Interviewer: The target is a DinB family protein from Lacihabitans.

Target sequence: MNTTEIYLKIEEVFADYSKSLEKYSPSQFDFKADEETWSLVQMYEHVCVTSKKFFLAKTKRCLERRNGQEGGEKNSAGENVFKYGGFPPKMKFKMPAAVAEIPIFGQSVDHYKKEIDEILSSAKLFIEAVESDLGTYKTQHPALGMLNAKEWFHSLEMHSRHHLNQKVELEALSAHV

Starting binder: MDDDFDPNDPGDPFFSREAARRILAEAAAIAARYMTPEGKQWLRDNGYTEDDIAEIRAWTWQVADMFVDR

This is the structural model for those sequences.
Amino acid sequence: MNTTEIYLKIEEVFADYSKSLEKYSPSQFDFKADEETWSLVQMYEHVCVTSKKFFLAKTKRCLERRNGQEGGEKNSAGENVFKYGGFPPKMKFKMPAAVAEIPIFGQSVDHYKKEIDEILSSAKLFIEAVESDLGTYKTQHPALGMLNAKEWFHSLEMHSRHHLNQKVELEALSAHV
Amino acid sequence: MDDDFDPNDPGDPFFSREAARRILAEAAAIAARYMTPEGKQWLRDNGYTEDDIAEIRAWTWQVADMFVDR
């Protein structure tokens, strides 16, 4: 899959997120079924923040050849994720207390419409540089091993697409609000 | 979902449970050290920007996201 094809998939996924924002009342958006289950707004915050501050940030570091190295390989989990084009279903571990204490500050529906536009604009600006990159400079992914710029860029698509199933589940949980 | 993945196996073939524990423990350690108000202030005092702090936060949540049902 070339970088333009990856971008078109990113655009498709975020169009789904953006279209769904048109339908949420404030009460539905903020609704939490319990303390261990995200609200829709918490999921949107997670997807938008990790897209900008993790996936696109790591793509940029590879393109700038910063905080990584020449060479290195994905581990077996990383090979499978890219082979199948997606993350596996989550394991049922408990959230570590220190991570759970990090607040997820929710914003308005209009905020996330603007965030999605910014994510798409930033991703679009990377297409040429990512496609031209030799793919030899890599940075460490905590669970997948060494990834190059194109693999980090594709990870944005896979991660954001992965959360679409969660979006449907959270919509169902909040439908009565 | 891939055809090789077995959802009935508690040991995810993408990750062993031991590997998942180590990765989560690293995320927990980073969060405990740096994502508290005191930890963030230490980072600021030592030349880390707000963008750097946001990247550390995103890292800890992305790592947890891989293994924790929310």

Designer: All structures and binding effects here are predicted by computation, not measured in a laboratory.

Interviewer: The first trial is F67Y in the binder. What happens?

Designer: It is predicted to bind far worse. F67, in helix 3, rests against target M91 and shares a backbone hydrogen bond with target F93. Tyrosine adds only a hydroxyl, perhaps unwelcome in these nonpolar surroundings, yet no reliable bound arrangement emerges.

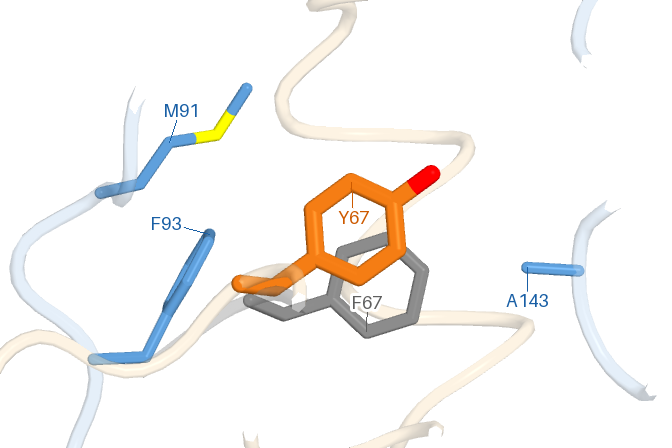
F67Y near target M91, F93 and A143, with the old side chain gray, the new one orange and target residues blue. Dashes in these pictures mark polar contacts in a single prediction; the description keeps to bonds found in a majority of the models.

Interviewer: What about D2Q+R57F+A58D?

Designer: Predicted binding is far worse, with no convincing complex. Binder D2 has no lasting contact, but R57 touches target I102 and hydrogen-bonds to the backbone of target P103, which a phenylalanine side chain cannot do. Aspartate also puts a charge where little A58 meets target K53. Either could contribute.

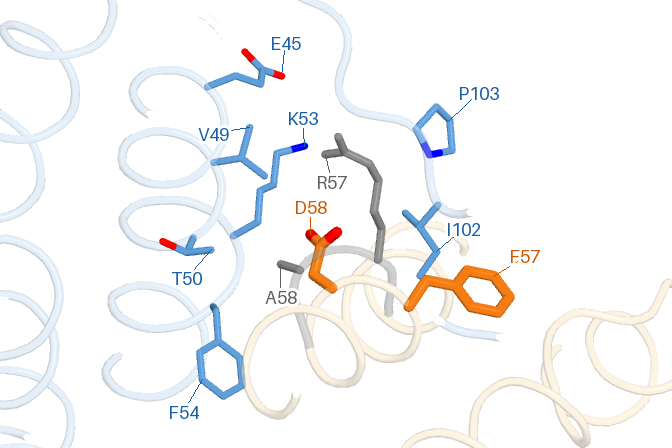
R57F and A58D near target K53, F54, I102 and P103.

Interviewer: And D12W+A27K+W61F?

Designer: This is also predicted to bind far worse, and its placement is uncertain. Binder D12 and A27 contribute little contact, whereas W61 nestles among target W38, M95, V99, I102 and I104. A smaller ring may underfill that hydrophobic pocket.

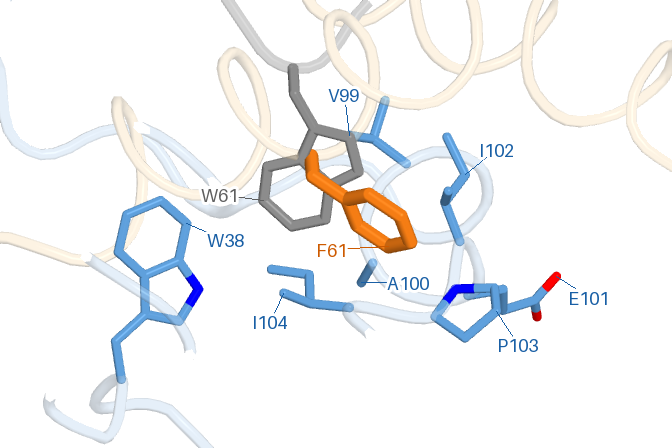
W61F, overlaid on the earlier pose, near target W38, V99, I102 and I104.

Interviewer: How does E55P+R57K+Q62L fare?

Designer: It is predicted to bind worse, without a dependable pose. Proline removes binder E55's salt bridge to target R61 and may distort helix 3. Lysine may miss R57's hydrogen bond, and leucine cannot reproduce Q62's bond to target H159.

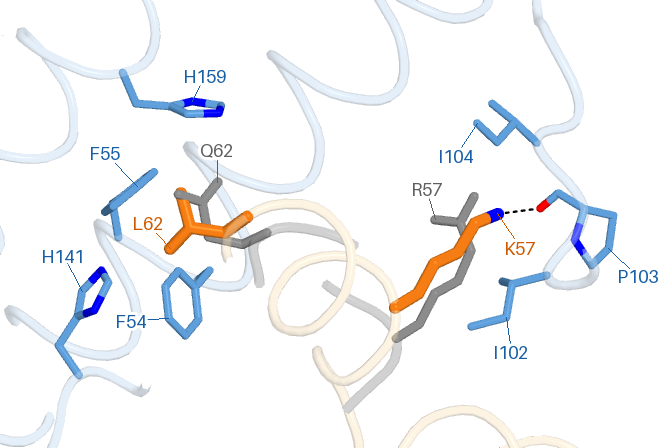
Q62L and R57K near target F54, F55, P103 and H159.

Interviewer: Next is D4T+A31N+E55R.

Designer: Far worse binding is predicted, with no clear docking. Binder D4 has no regular partner, but A31 in helix 1 faces target A98 and V99, a nonpolar patch that probably suits asparagine poorly. E55R could turn attraction to target R61 into repulsion.

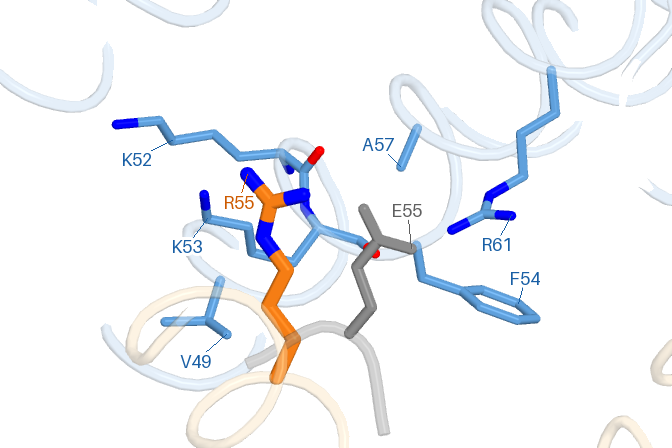
E55R, overlaid on the earlier pose, near target A57 and R61.

Interviewer: What does F15A+R17M+A54N do?

Designer: It is expected to bind far worse and finds no settled position. The binder loses the F15 loop ring that covers target A77 and A143. R17 lies against target M91 and F93, and A54 against target K53, so the blame could be shared. The starting sequence remains the working design.

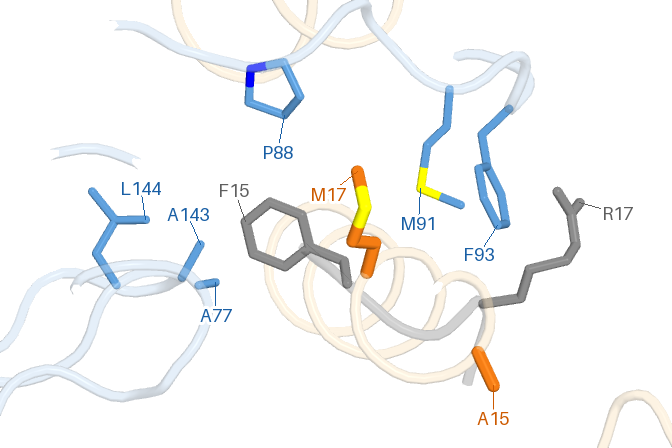
F15A and R17M, overlaid on the earlier pose, near target A77, M91, F93 and A143.

Interviewer: And A19E+A58S+M66F?

Designer: This is predicted to bind far better and becomes the working design. Binder M66 contacts only target A143, while F66 also reaches target F87, P88, H141 and L144 and forms a backbone hydrogen bond with target M91. Filling that largely hydrophobic pocket plausibly drives the gain, though no mutation is isolated. Binder position 58 shifts from target K53 to F54, and position 19 stays off the interface. Binder F14 and W59 extend their packing, while D65 loses its salt bridge to target K90.

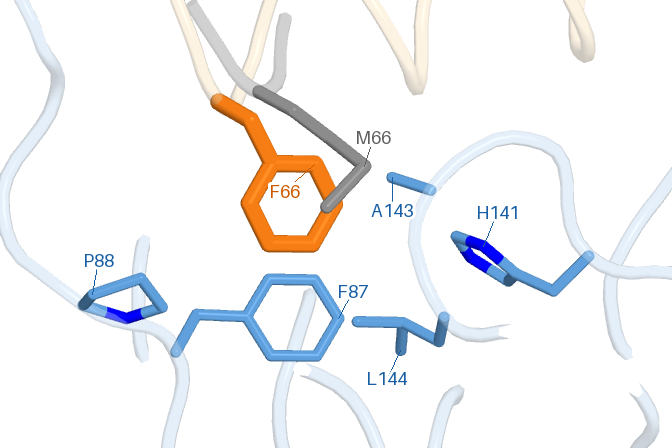
M66F among target F87, P88, H141, A143 and L144.

Interviewer: What comes of G11A+P13L+D69P?

Designer: It probably binds worse, by the prediction. In the binder's loops, A11 gains contact with target M91 and the L13 backbone bonds to target N80, but P69 gives up the salt bridge to target K92. Which change matters is unclear.

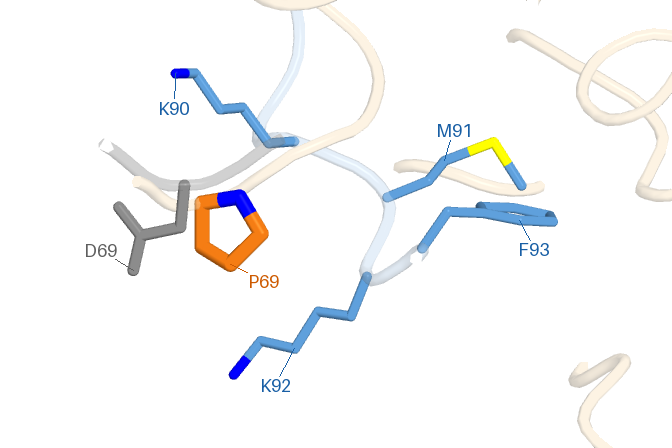
D69P beside target K90, M91, K92 and F93.

Interviewer: How about E55K+R57W+W59I?

Designer: Predicted binding is far worse, with no trustworthy arrangement. Binder R57 now only grazes the target, but E55K reverses the charge facing target R61. Isoleucine also probably cannot span target F54, Q140, H141 and P142 as binder W59 does.

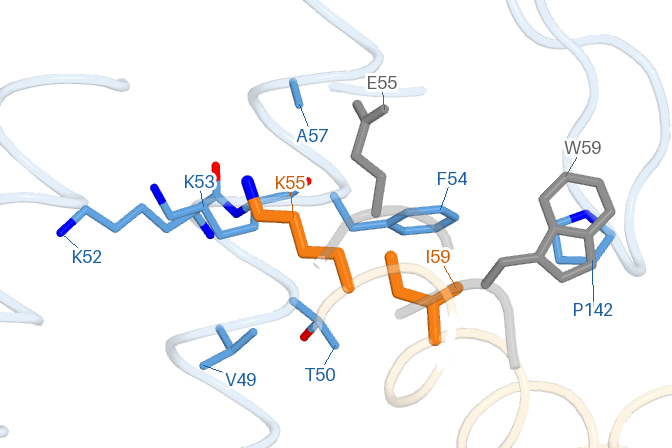
W59I and E55K, overlaid on the earlier pose, near target K53, F54, A57 and P142.

Interviewer: And E55D+S58N+D65I?

Designer: It too is predicted to bind far worse, leaving the pose unresolved. Binder D65 hydrogen-bonds to target H46, H159 and H163, which an isoleucine side chain cannot do. Shortening E55 may also strain its salt bridge, and asparagine at 58 may crowd target F54.

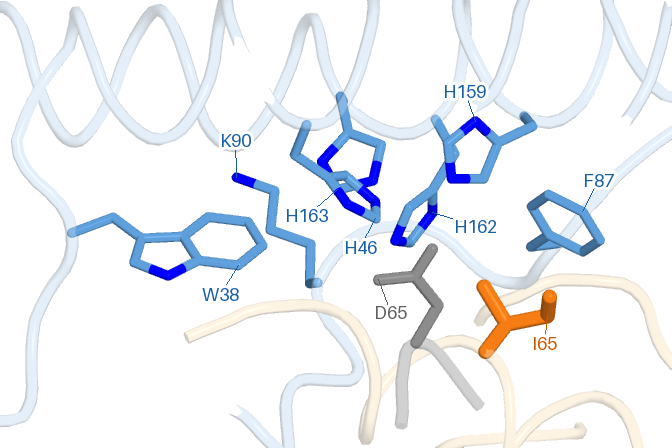
D65I near target H46, H159 and H163.

Interviewer: What about V68L alone?

Designer: It is predicted to bind far worse. Just past helix 3, leucine keeps valine's contacts with target K94 and M95 and adds target F93. The contacts don't explain the loss.

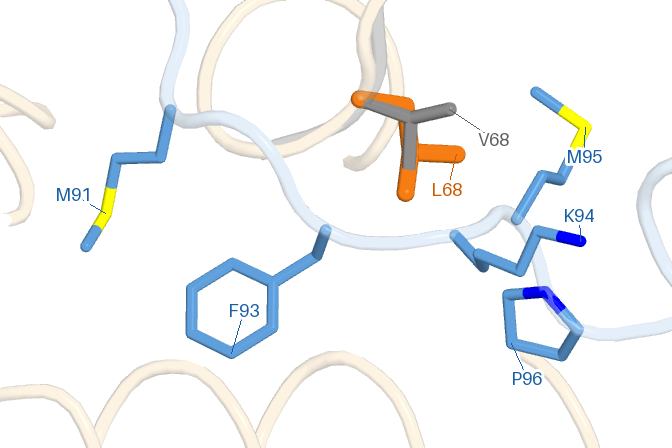
V68L beside target F93, K94 and M95.

Interviewer: Next comes A28P+D65G+F67Y.

Designer: Far worse binding is expected, with no credible complex. Proline may bend helix 1 where binder A28 meets target P96, and glycine removes the side chain that bonds to the target's histidines. F67Y is already unfavorable alone in the starting design.

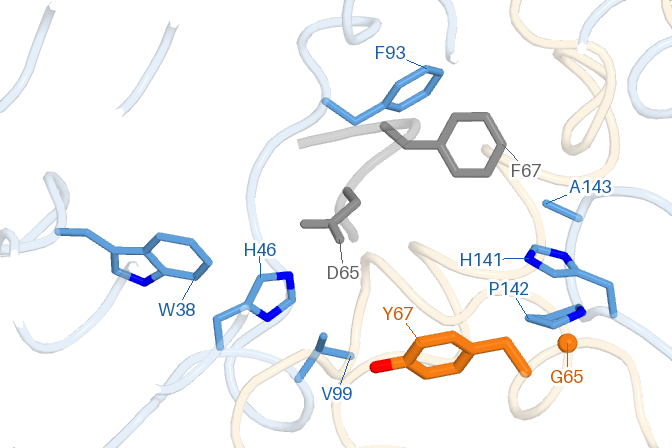
D65G and F67Y, overlaid on the earlier pose, near target H46, F93 and A143.

Interviewer: What happens with A20R+R57D+V68S?

Designer: It is predicted to bind far worse and lacks a well-defined pose. Arginine puts bulk and charge where binder A20 meets target M91 and F93. Aspartate at 57 might repel nearby target E101, and serine offers less nonpolar surface than V68 to target M95.

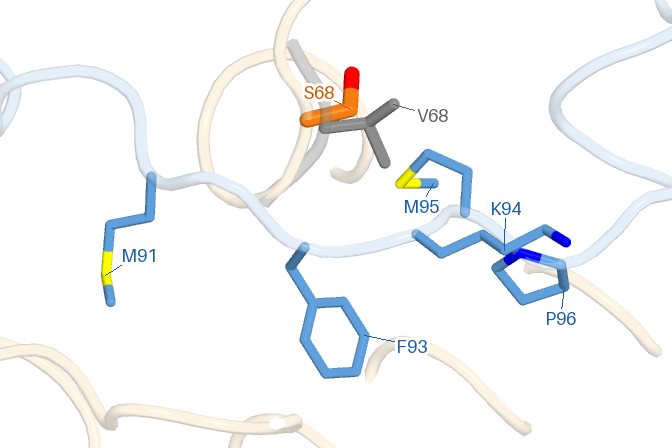
V68S near target F93, K94 and M95.

Interviewer: And T60I?

Designer: This is predicted to bind better, so it joins the working design. Threonine only brushes target V99, whereas isoleucine sits against both V99 and I102. Replacing a hydroxyl with hydrocarbon likely suits that greasy patch. Neighboring binder W61 gains target W38 and V99 while losing V49.

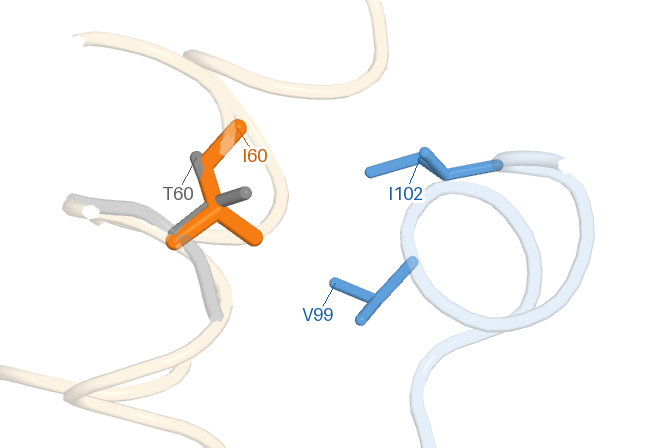
T60I beside target V99 and I102.

Interviewer: How does A20F fare?

Designer: Predicted binding is far worse. Binder position 20 keeps target F93 but loses M91, and binder F66's backbone bond to M91 disappears, despite new packing by binder A64 and V68. The large ring may push this target loop out of place.

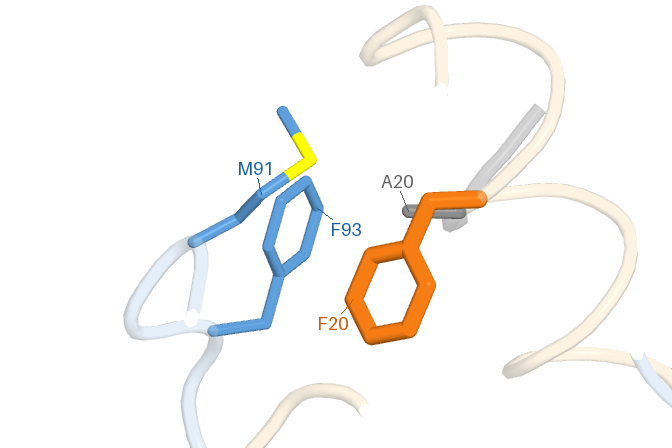
A20F beside target M91 and F93.

Interviewer: What does G11A+P13L+D69P do on this working design?

Designer: Here it is predicted to bind far worse, with no stable placement. Binder P13 now has a backbone bond to target N80, while G11 and D69 make little contact. Changing glycines and prolines could alter the shapes these loops prefer.

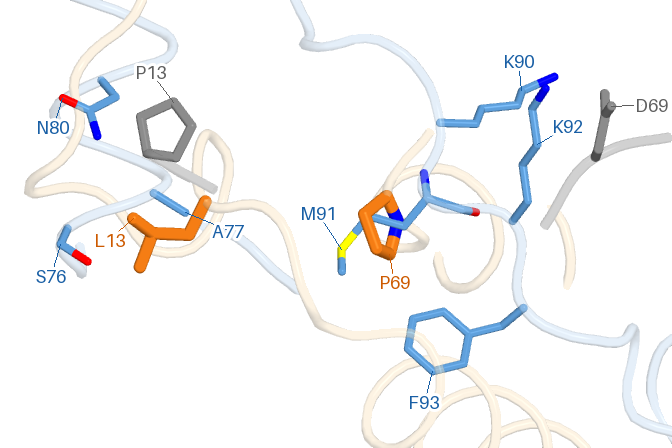
P13L and D69P, overlaid on the earlier pose, near target N80, K90 and K92.

Interviewer: And D51A+E55K+R70M?

Designer: The prediction is far worse binding, again without a reliable pose. The mutations remove the charges behind binder D51's salt bridge to target K53 and E55's bridges to target K58 and R61. They also replace R70, which lies against target W38 and M95. Lost charge pairing is a plausible cause.

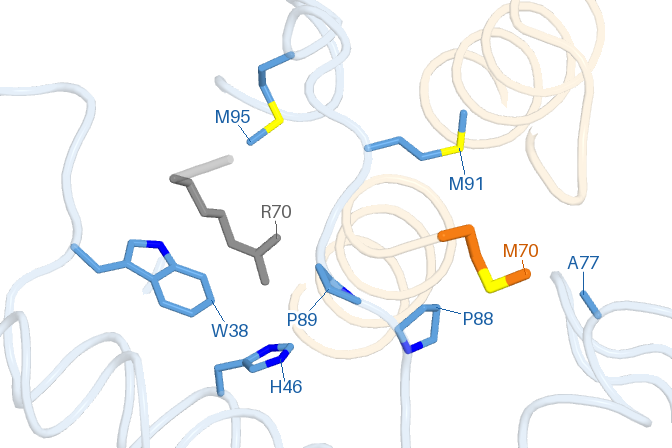
R70M, overlaid on the earlier pose, near target W38 and M95.

Interviewer: What about D69P alone?

Designer: It is predicted to bind about the same and is not kept. Aspartate only skims the target here, while proline rests on target K92. This suggests that the earlier triple mutation's loss on this design involves G11A, P13L or both.

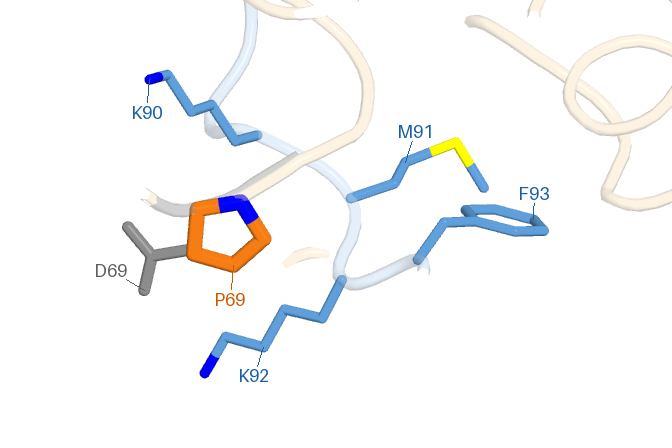
D69P near target K90, M91, K92 and F93.

Interviewer: Which design is best overall?

Designer: The one carrying A19E+A58S+T60I+M66F, which is predicted to bind far better than the start.

Final binder: MDDDFDPNDPGDPFFSREEARRILAEAAAIAARYMTPEGKQWLRDNGYTEDDIAEIRSWIWQVADFFVDR

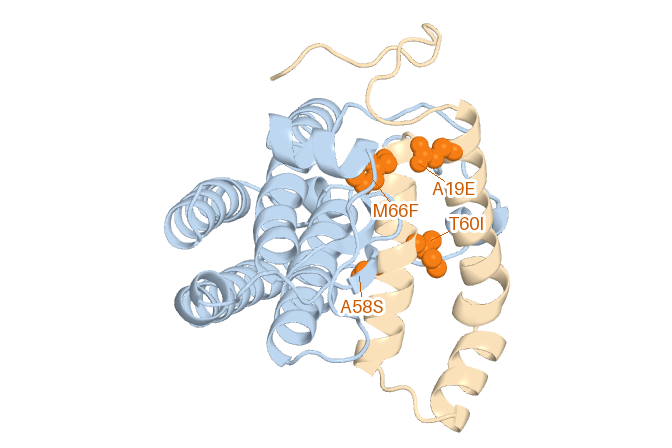
The final complex, with the target pale blue, the binder pale orange and the mutated side chains as orange spheres.

Interviewer: What does this target want from a binder?

Designer: The predictions favor a helix 3 that fills its hydrophobic patches: phenylalanine at 66 against target F87, P88 and L144, isoleucine at 60 against target V99 and I102, and tryptophans at 59 and 61. Binder F14 and F15 add aromatic packing from a loop. Polar partners belong alongside these, with binder D65 and Q62 facing the target's histidines, and acidic D51 and E55 facing target K53, K58 and R61. Apart from position 60, these preferences rest on contacts and combined mutations.

Around the target loop from M91 to M95, the predictions favor keeping binder A20 small, F67 without a hydroxyl and V68 as valine, since each single enlargement tried there is unfavorable. More tentatively, they argue against positive charge at binder position 55, losing the aspartate at 65, prolines within the helices, and changing G11 and P13 together.